Designing a minibinder against a hedgehog galectin

The target was a galectin from Erinaceus europaeus.

Target sequence: MAQTSSSVHVPYVIPLPNGIDLGGVVKIRGTVPQFSDRFIVDLMCSMGQDPDIALHFNPRFDQNKVVFNIRKNGSWGTEEFGQGFPFRHGQAFEIMIIADQQGFKVVIGDQKYHHFRYRIPLSEVSRLGVSGNVMLESVNIF

Starting binder: MKLDPKKLTFKRTPKGVLRLFYRKDGKLLLVGLARQNPDGTTTEMRFFDDDEKGPGVREAIVNLPANEENLLAFVRQFE

Predicted starting complex, target first:
């Protein structure tokens, strides 16, 4: 199921009842507002208050870094950082998250940005969330 | 990247999205994707390049069916 509109309320959470299989693509379009500090895209593994997170993708304007991590059993794992900061205040963006065999390939615009190797099996992903200071236009899953 | 035809595999999702995988070093990489648009006459096609730091995404909307022959032809433009 994909939702498209001129704007989508954030925080935005959708179930992925068939998960994401090998070669699945999540495409997220949005705009970074002026003065945004951070936003988050999470691929989550369960319902509940503190789900495991197979991919935590977190651009941080206030730290000029993009953080990648997992959350498992209530604890964060070791952070990974993308190279460079490919977001700008006021800018529209397109993020693709591609499930390949070894990990999530993250593409921003038309350029590969980061490859995040699986630490939690892809098969456990069951929800997608977008949160933080971001204007969400659409989420499409292929 | 030059694609060895013996290493290509097509798979179609239940929703009709056609995916093209390439086996490299024992691992499957998504290299192509075709999805018929709701208008019933056009198809979104995408190529995903693995040979550079970023995968380089190339895309087009074409007046062709989302089938294996058409997706392969699209992807081969970027070899």
């Amino acid at each position: 199921m994909a939702q498209t509109s001129s704007s989508v309320h954030v925080p935005y959470v959708i179930p992925l009842p068939n998960g994401i299989d090998l070669g699945g693509v999540v495409k997220i379009r949005g705009t970074v507002p002026q003065f945004s500090d951070r936003f988050i895209v999470d691929l989550m593994c369960s319902m509940g208050q503190d789900p495991d997170i197979a991919l935590h993708f977190n651009p941080r304007f206030d730290q000029n870094k993009v953080v990648f991590n997992i959350r498992k059993n209530g604890s964060w794992g070791t952070e990974e950082f993308g190279q460079g900061f490919p977001f700008r205040h006021g800018q529209a963006f397109e993020i693709m998250i591609i499930a390949d065999q070894q990990g999530f390939k993250v593409v921003i615009g038309d350029q590969k940005y980061h490859h995040f190797r699986y630490r939690i099996p892809l098969s456990e992903v069951s929800r997608l969330g977008v949160s933080g200071n971001v204007m969400l236009e659409s989420v499409n899953i292929f | 990247m030059k694609l060895d035809p013996k290493k290509l595999t097509f798979k179609r999702t239940p929703k009709g999205v056609l995916r093209l995988f390439y086996r490299k070093d024992g691992k499957l990489l998504l290299v192509g994707l075709a999805r018929q648009n709701p208008d019933g006459t056009t198809t979104e096609m995408r190529f995903f390049d693995d040979d550079e730091k970023g995968p380089g995404v190339r895309e087009a909307i074409v007046n062709l069916p989302a089938n294996e022959e058409n997706l392969l032809a699209f992807v081969r433009q970027f070899e």

Every structure and binding outcome here was predicted by computation, and none was measured.

The first mutant, Arg19Phe + Leu29Glu + Glu44Pro + Gly56Ile, ranked far worse than the starting design, which served as the template. Binder Arg19 had formed a salt bridge with target Asp21 and hydrogen bonds to the backbone of Leu22, Gly23 and Phe142, which a phenyl ring cannot do. The mutant had no reliable placement, and the strand proline may also have hurt.

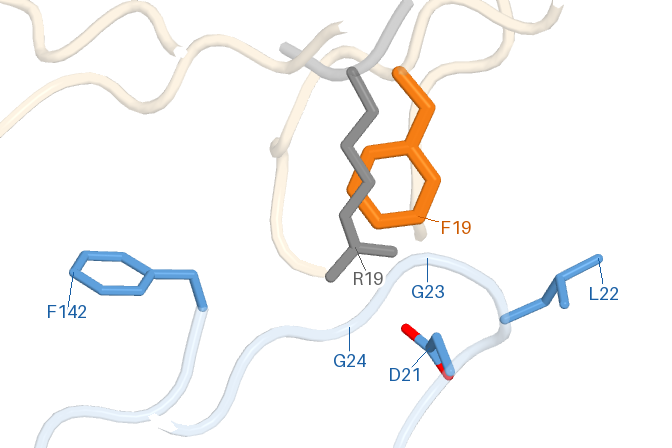
Arg19Phe, with the old side chain gray, the new one orange, and target Asp21, Leu22, Gly23, Gly24 and Phe142 blue. Each close-up shows one of several predicted models, with close polar atoms joined by dashes; the discussion ignores those that don't recur across predictions.

Arg19Tyr + Phe48Ala + Lys53Arg + Pro55Asp was predicted to impair binding severely. Tyrosine lacks the arginine's charge, and alanine removed the ring that had rested on target Ile98. Either loss could explain the uncertain docking.

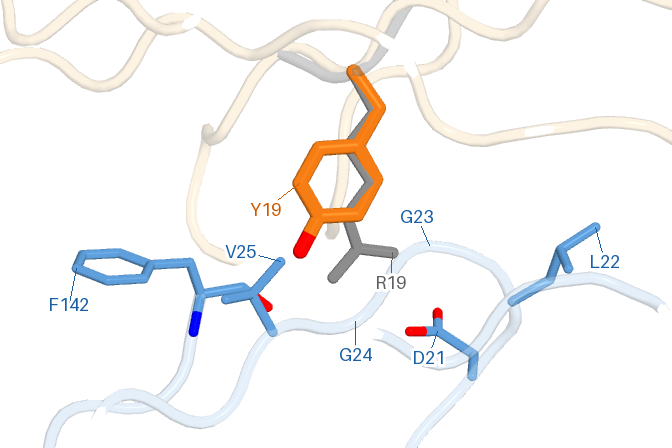
Arg19Tyr, overlaid on the template's pose, near target Asp21, Leu22, Gly23 and Phe142.

Leu28Glu alone ranked far worse. The leucine had lain against target Leu22 while its backbone hydrogen-bonded to Gln101. The mutant's position was unclear, but trading that hydrophobic contact for a charge was plausibly costly.

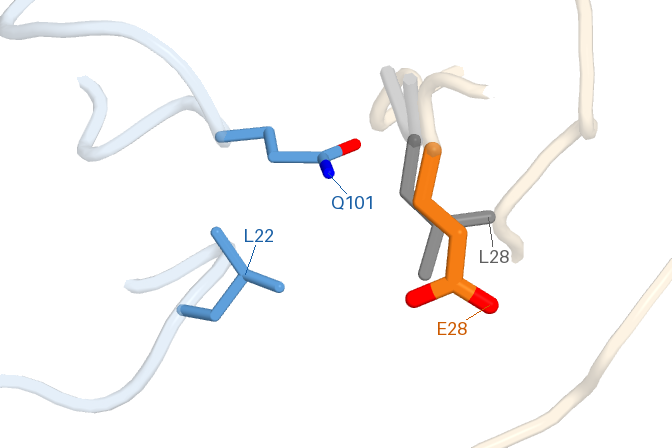
Leu28Glu beside target Leu22 and Gln101.

Gly56Asn + Val57Trp was less likely to bind, by the model. Binder Val57 had packed against target Val107 and made a backbone hydrogen bond with Asp110. Tryptophan may have been too bulky there, though no dependable structure emerged to separate the swaps.

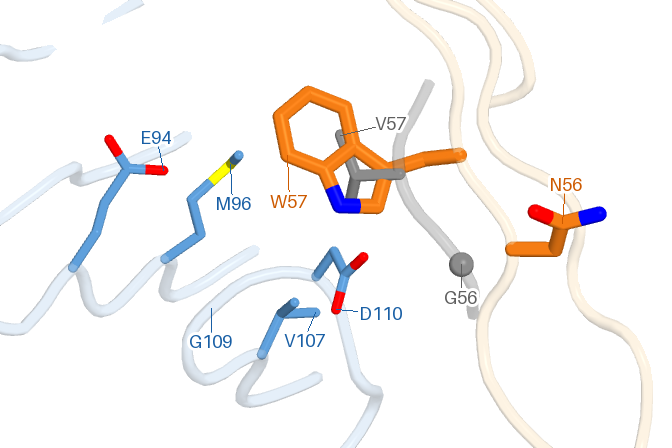
Val57Trp and Gly56Asn with target Glu94, Met96, Val107 and Asp110.

Phe21Tyr ranked far worse, and the binder could no longer be placed with confidence. The ring had sat on target Leu22 and Gly23. Since only a hydroxyl was added, this spot probably had little room for it, or no partner to pay for its burial.

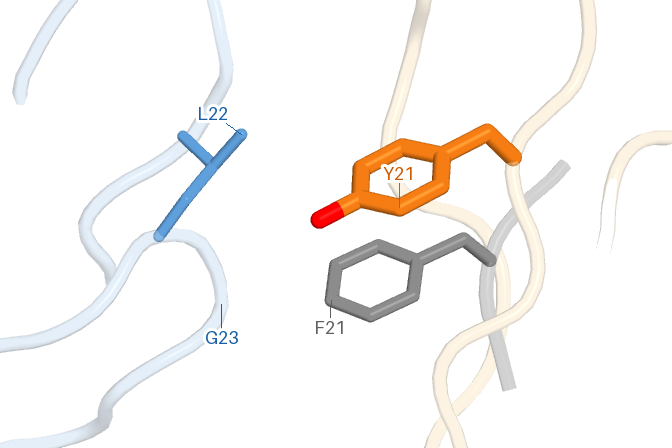
Phe21Tyr against target Leu22 and Gly23.

With Phe21Val + Leu28Tyr + Glu44Ser + Lys53Ile, predicted binding was badly impaired and the pose uncertain. Binder positions 21 and 28 had both touched target Leu22, so shrinking one and enlarging the other may have spoiled their fit.

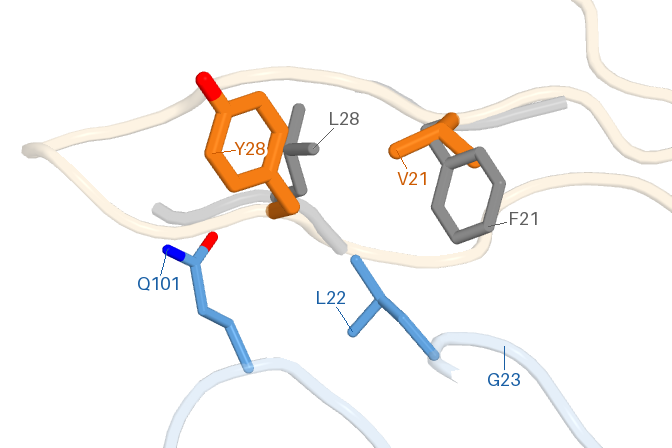
Leu28Tyr and Phe21Val, overlaid on the template's pose, near target Leu22, Gly23 and Gln101.

Arg19Tyr + Arg46Asn + Asp50Tyr + Gly54Asp also ranked far worse. Replacing binder Arg46 removed a positive charge near target Lys27, but also the side chain that had leaned on Met96. No convincing complex formed, and the recurring loss of Arg19 was the likeliest cause.

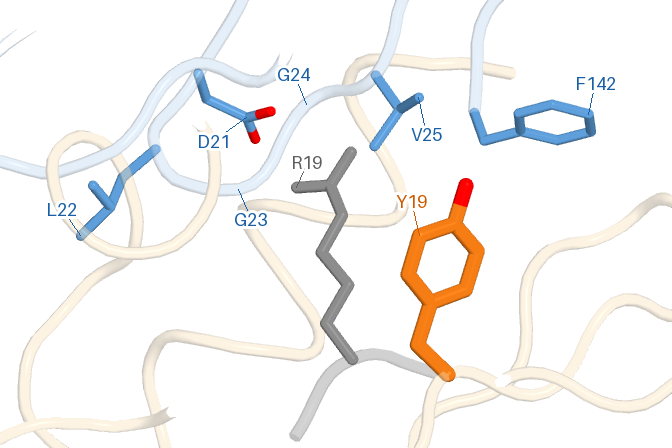
Arg19Tyr, overlaid on the template's pose, by target Asp21, Leu22, Gly23 and Phe142.

Gly56Ala was predicted to improve binding and became the template. The loop glycine had only grazed target Asp110 and Lys112, whereas alanine packed against Val107, Gln111 and Lys112 and formed a backbone hydrogen bond with Asp110. Binder Pro55 also settled onto Asp110, although Leu30 left target Ile98. The methyl group probably filled a small gap and steadied the loop.

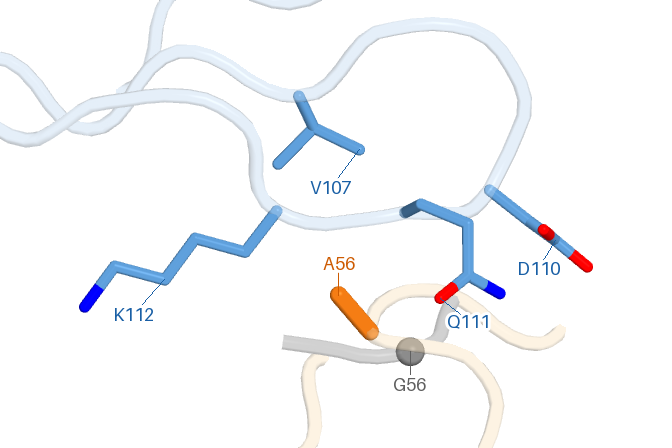
Gly56Ala among target Val107, Asp110, Gln111 and Lys112.

Phe21Ala + Pro55Lys + Ala56Phe + Glu59Pro ranked far worse than this new template. Binder Phe56 reached target Ile98 and Lys105, and salt bridges appeared elsewhere. But Ala21 no longer held target Leu22 and Gly23, binder Val57 came off Val107, and proline entered a strand. These costs apparently outweighed the added contacts.

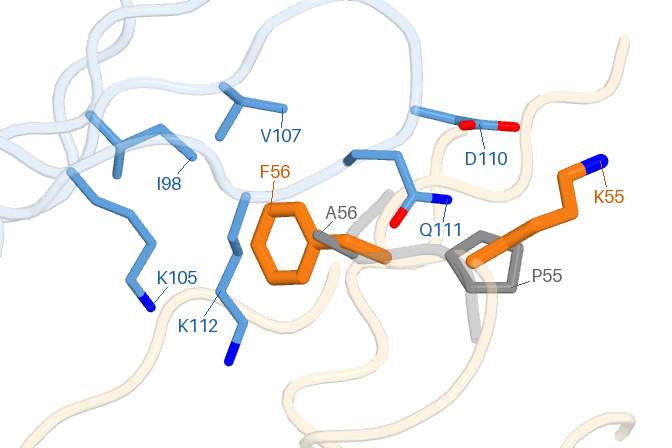
Ala56Phe and Pro55Lys with target Ile98, Lys105, Val107, Asp110 and Lys112.

Phe48Tyr + Val57Ile was much less likely to bind, by the model. Both residues kept their target partners, Ile98 for position 48 and Met96 and Val107 for position 57. Binder Asp50 gained a salt bridge to target Lys105, while Val17 and Arg46 lost their packing on target Phe142 and Met96. These shifts did not readily explain so large a drop.

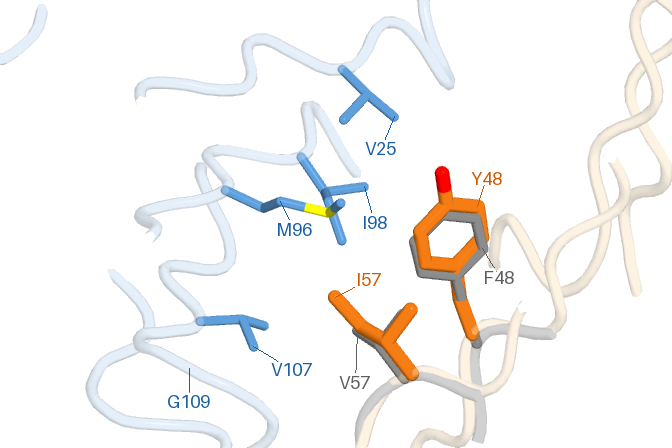
Val57Ile and Phe48Tyr near target Val25, Met96, Ile98 and Val107.

Leu28Glu, now on the Ala56 template, ranked worse. Here the leucine was no longer packed on target Leu22, which may be why the penalty was milder than before. The backbone hydrogen bond to Gln101 survived, so the contacts left the decline unexplained.

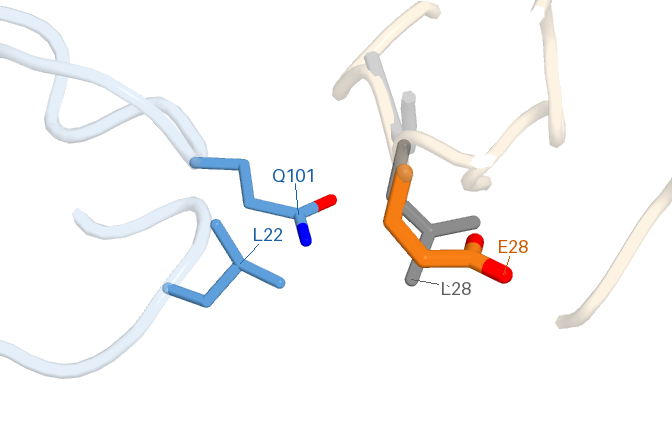
Leu28Glu next to target Leu22 and Gln101.

Leu28Glu + Leu33Asn ranked better, and both swaps entered the template. Binder Glu28 kept the bond to target Gln101, and Asn33 lay against target Phe142 as the leucine had. Elsewhere, binder Phe48 picked up target Val25 and Glu59 formed a salt bridge with target Lys27, while Arg46 left Met96. Because Leu28Glu alone had ranked worse, Leu33Asn evidently made the difference in this pairing, perhaps by letting the binder's sheet settle differently.

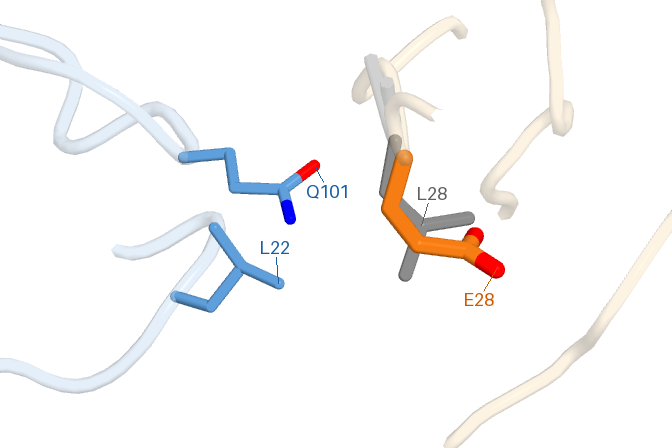
Leu28Glu shown with target Leu22 and Gln101.

For Phe21Val + Asn33Met + Glu52Ile + Glu59Leu, the prediction was sharply impaired binding, with no trustworthy pose. Valine removed the ring that had covered target Leu22 and Gly23, and leucine could not keep the salt bridge to target Lys27. Met33 could not be judged separately.

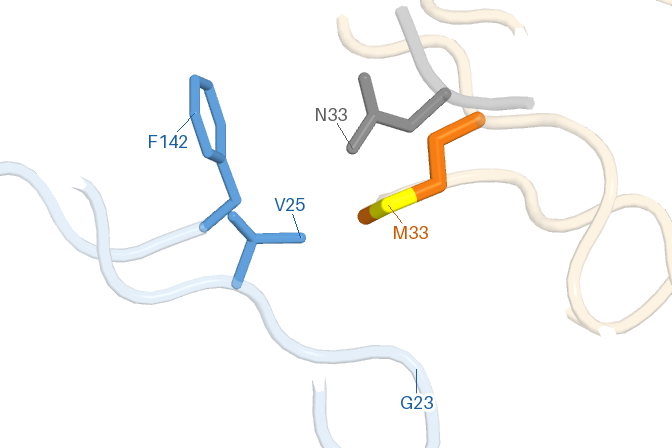
Asn33Met near target Gly23, Val25 and Phe142.

Lys27Arg + Gln77Arg ranked about the same, and the template stayed. Binder Lys27 had packed on target Gln102, whereas arginine only brushed Gln101 and Gln102, and helix position 77 had no lasting contact either way. Binder Arg19 lost its hydrogen bond to target Gly23 at no evident cost.

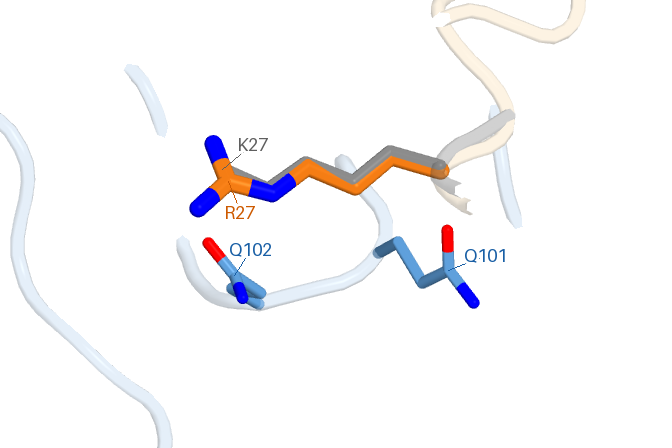
Lys27Arg beside target Gln101 and Gln102.

Lys27Arg + Phe48His + Asp51Glu + Phe74Tyr was more likely to bind, by the model, and became the template. Binder His48 gave up the phenylalanine's packing on target Val25 and Ile98 and made a backbone hydrogen bond to Lys105. Binder Arg35 gained a hydrogen bond to the backbone of target Ile141, and Thr43 and Met45 met Phe142 and Met96. Meanwhile binder Asn33 and Arg46 left Phe142, and Arg46 drew away from the like charge of target Lys27. The other swapped residues hardly met the target, so His48 may have driven this rearrangement, but it was never tested alone.

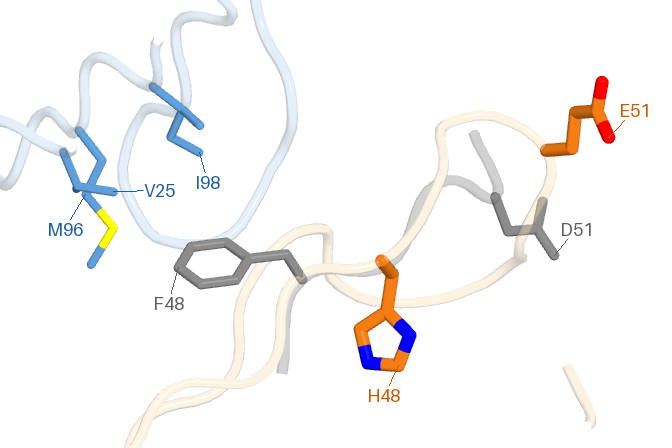
Phe48His and Asp51Glu with target Val25, Met96 and Ile98.

Arg19Gln + Pro55Met ranked far worse and could not be docked convincingly. Glutamine can donate hydrogen bonds, but it is shorter than arginine and cannot form the salt bridge to target Asp21. Losing the proline that rested on target Asp110 may also have loosened the loop.

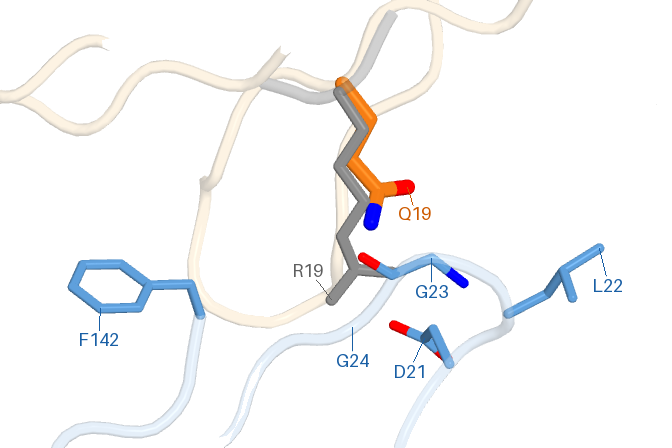
Arg19Gln near target Asp21, Leu22, Gly23 and Phe142.

The best design therefore carried Lys27Arg + Leu28Glu + Leu33Asn + Phe48His + Asp51Glu + Gly56Ala + Phe74Tyr. It ranked far better than the start, and its interface was predicted with confidence.

Final binder: MKLDPKKLTFKRTPKGVLRLFYRKDGRELLVGNARQNPDGTTTEMRFHDDEEKGPAVREAIVNLPANEENLLAYVRQFE

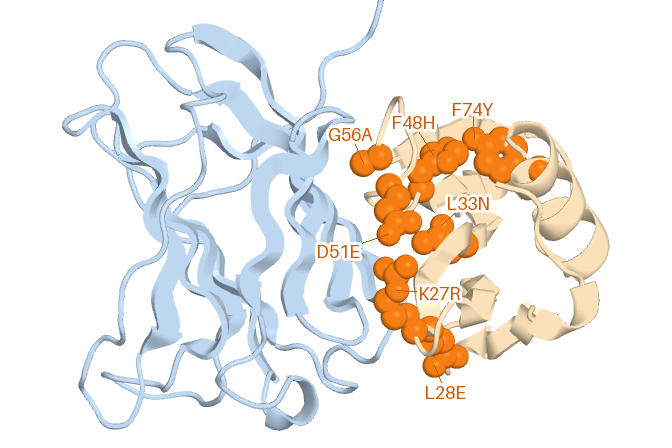
The final complex, with the target pale blue, the binder pale orange, and side chains that differ from the start as orange spheres.

On this galectin, the predictions favored a binder anchored by Arg19, pairing with target Asp21 and the nearby backbone, and by Phe21 lying over target Leu22 and Gly23. Every mutant that replaced either ranked far worse, though only Phe21Tyr was tested singly. At binder position 56 they favored alanine, small but able to pack on target Val107 and Lys112 while its backbone bonded to Asp110.

Between these anchors, the best model covered the target's hydrophobic strand face with largely nonpolar side chains: binder Phe47 on Val25 and Ile98, Met45 and Val57 on Met96, and Val17 and Thr43 on Phe142. Acidic residues met the surrounding lysines, binder Asp50 pairing with Lys105 and Lys112, and Glu59 with Lys27. His48 and Glu28 contributed backbone hydrogen bonds, but were favored only alongside other swaps.

The predictions argued against removing the charge at binder position 19, shrinking or hydroxylating the ring at 21, and introducing Glu28 by itself. Larger side chains at 56 or 57 and prolines in the strands also looked best avoided, although those were only seen in combination.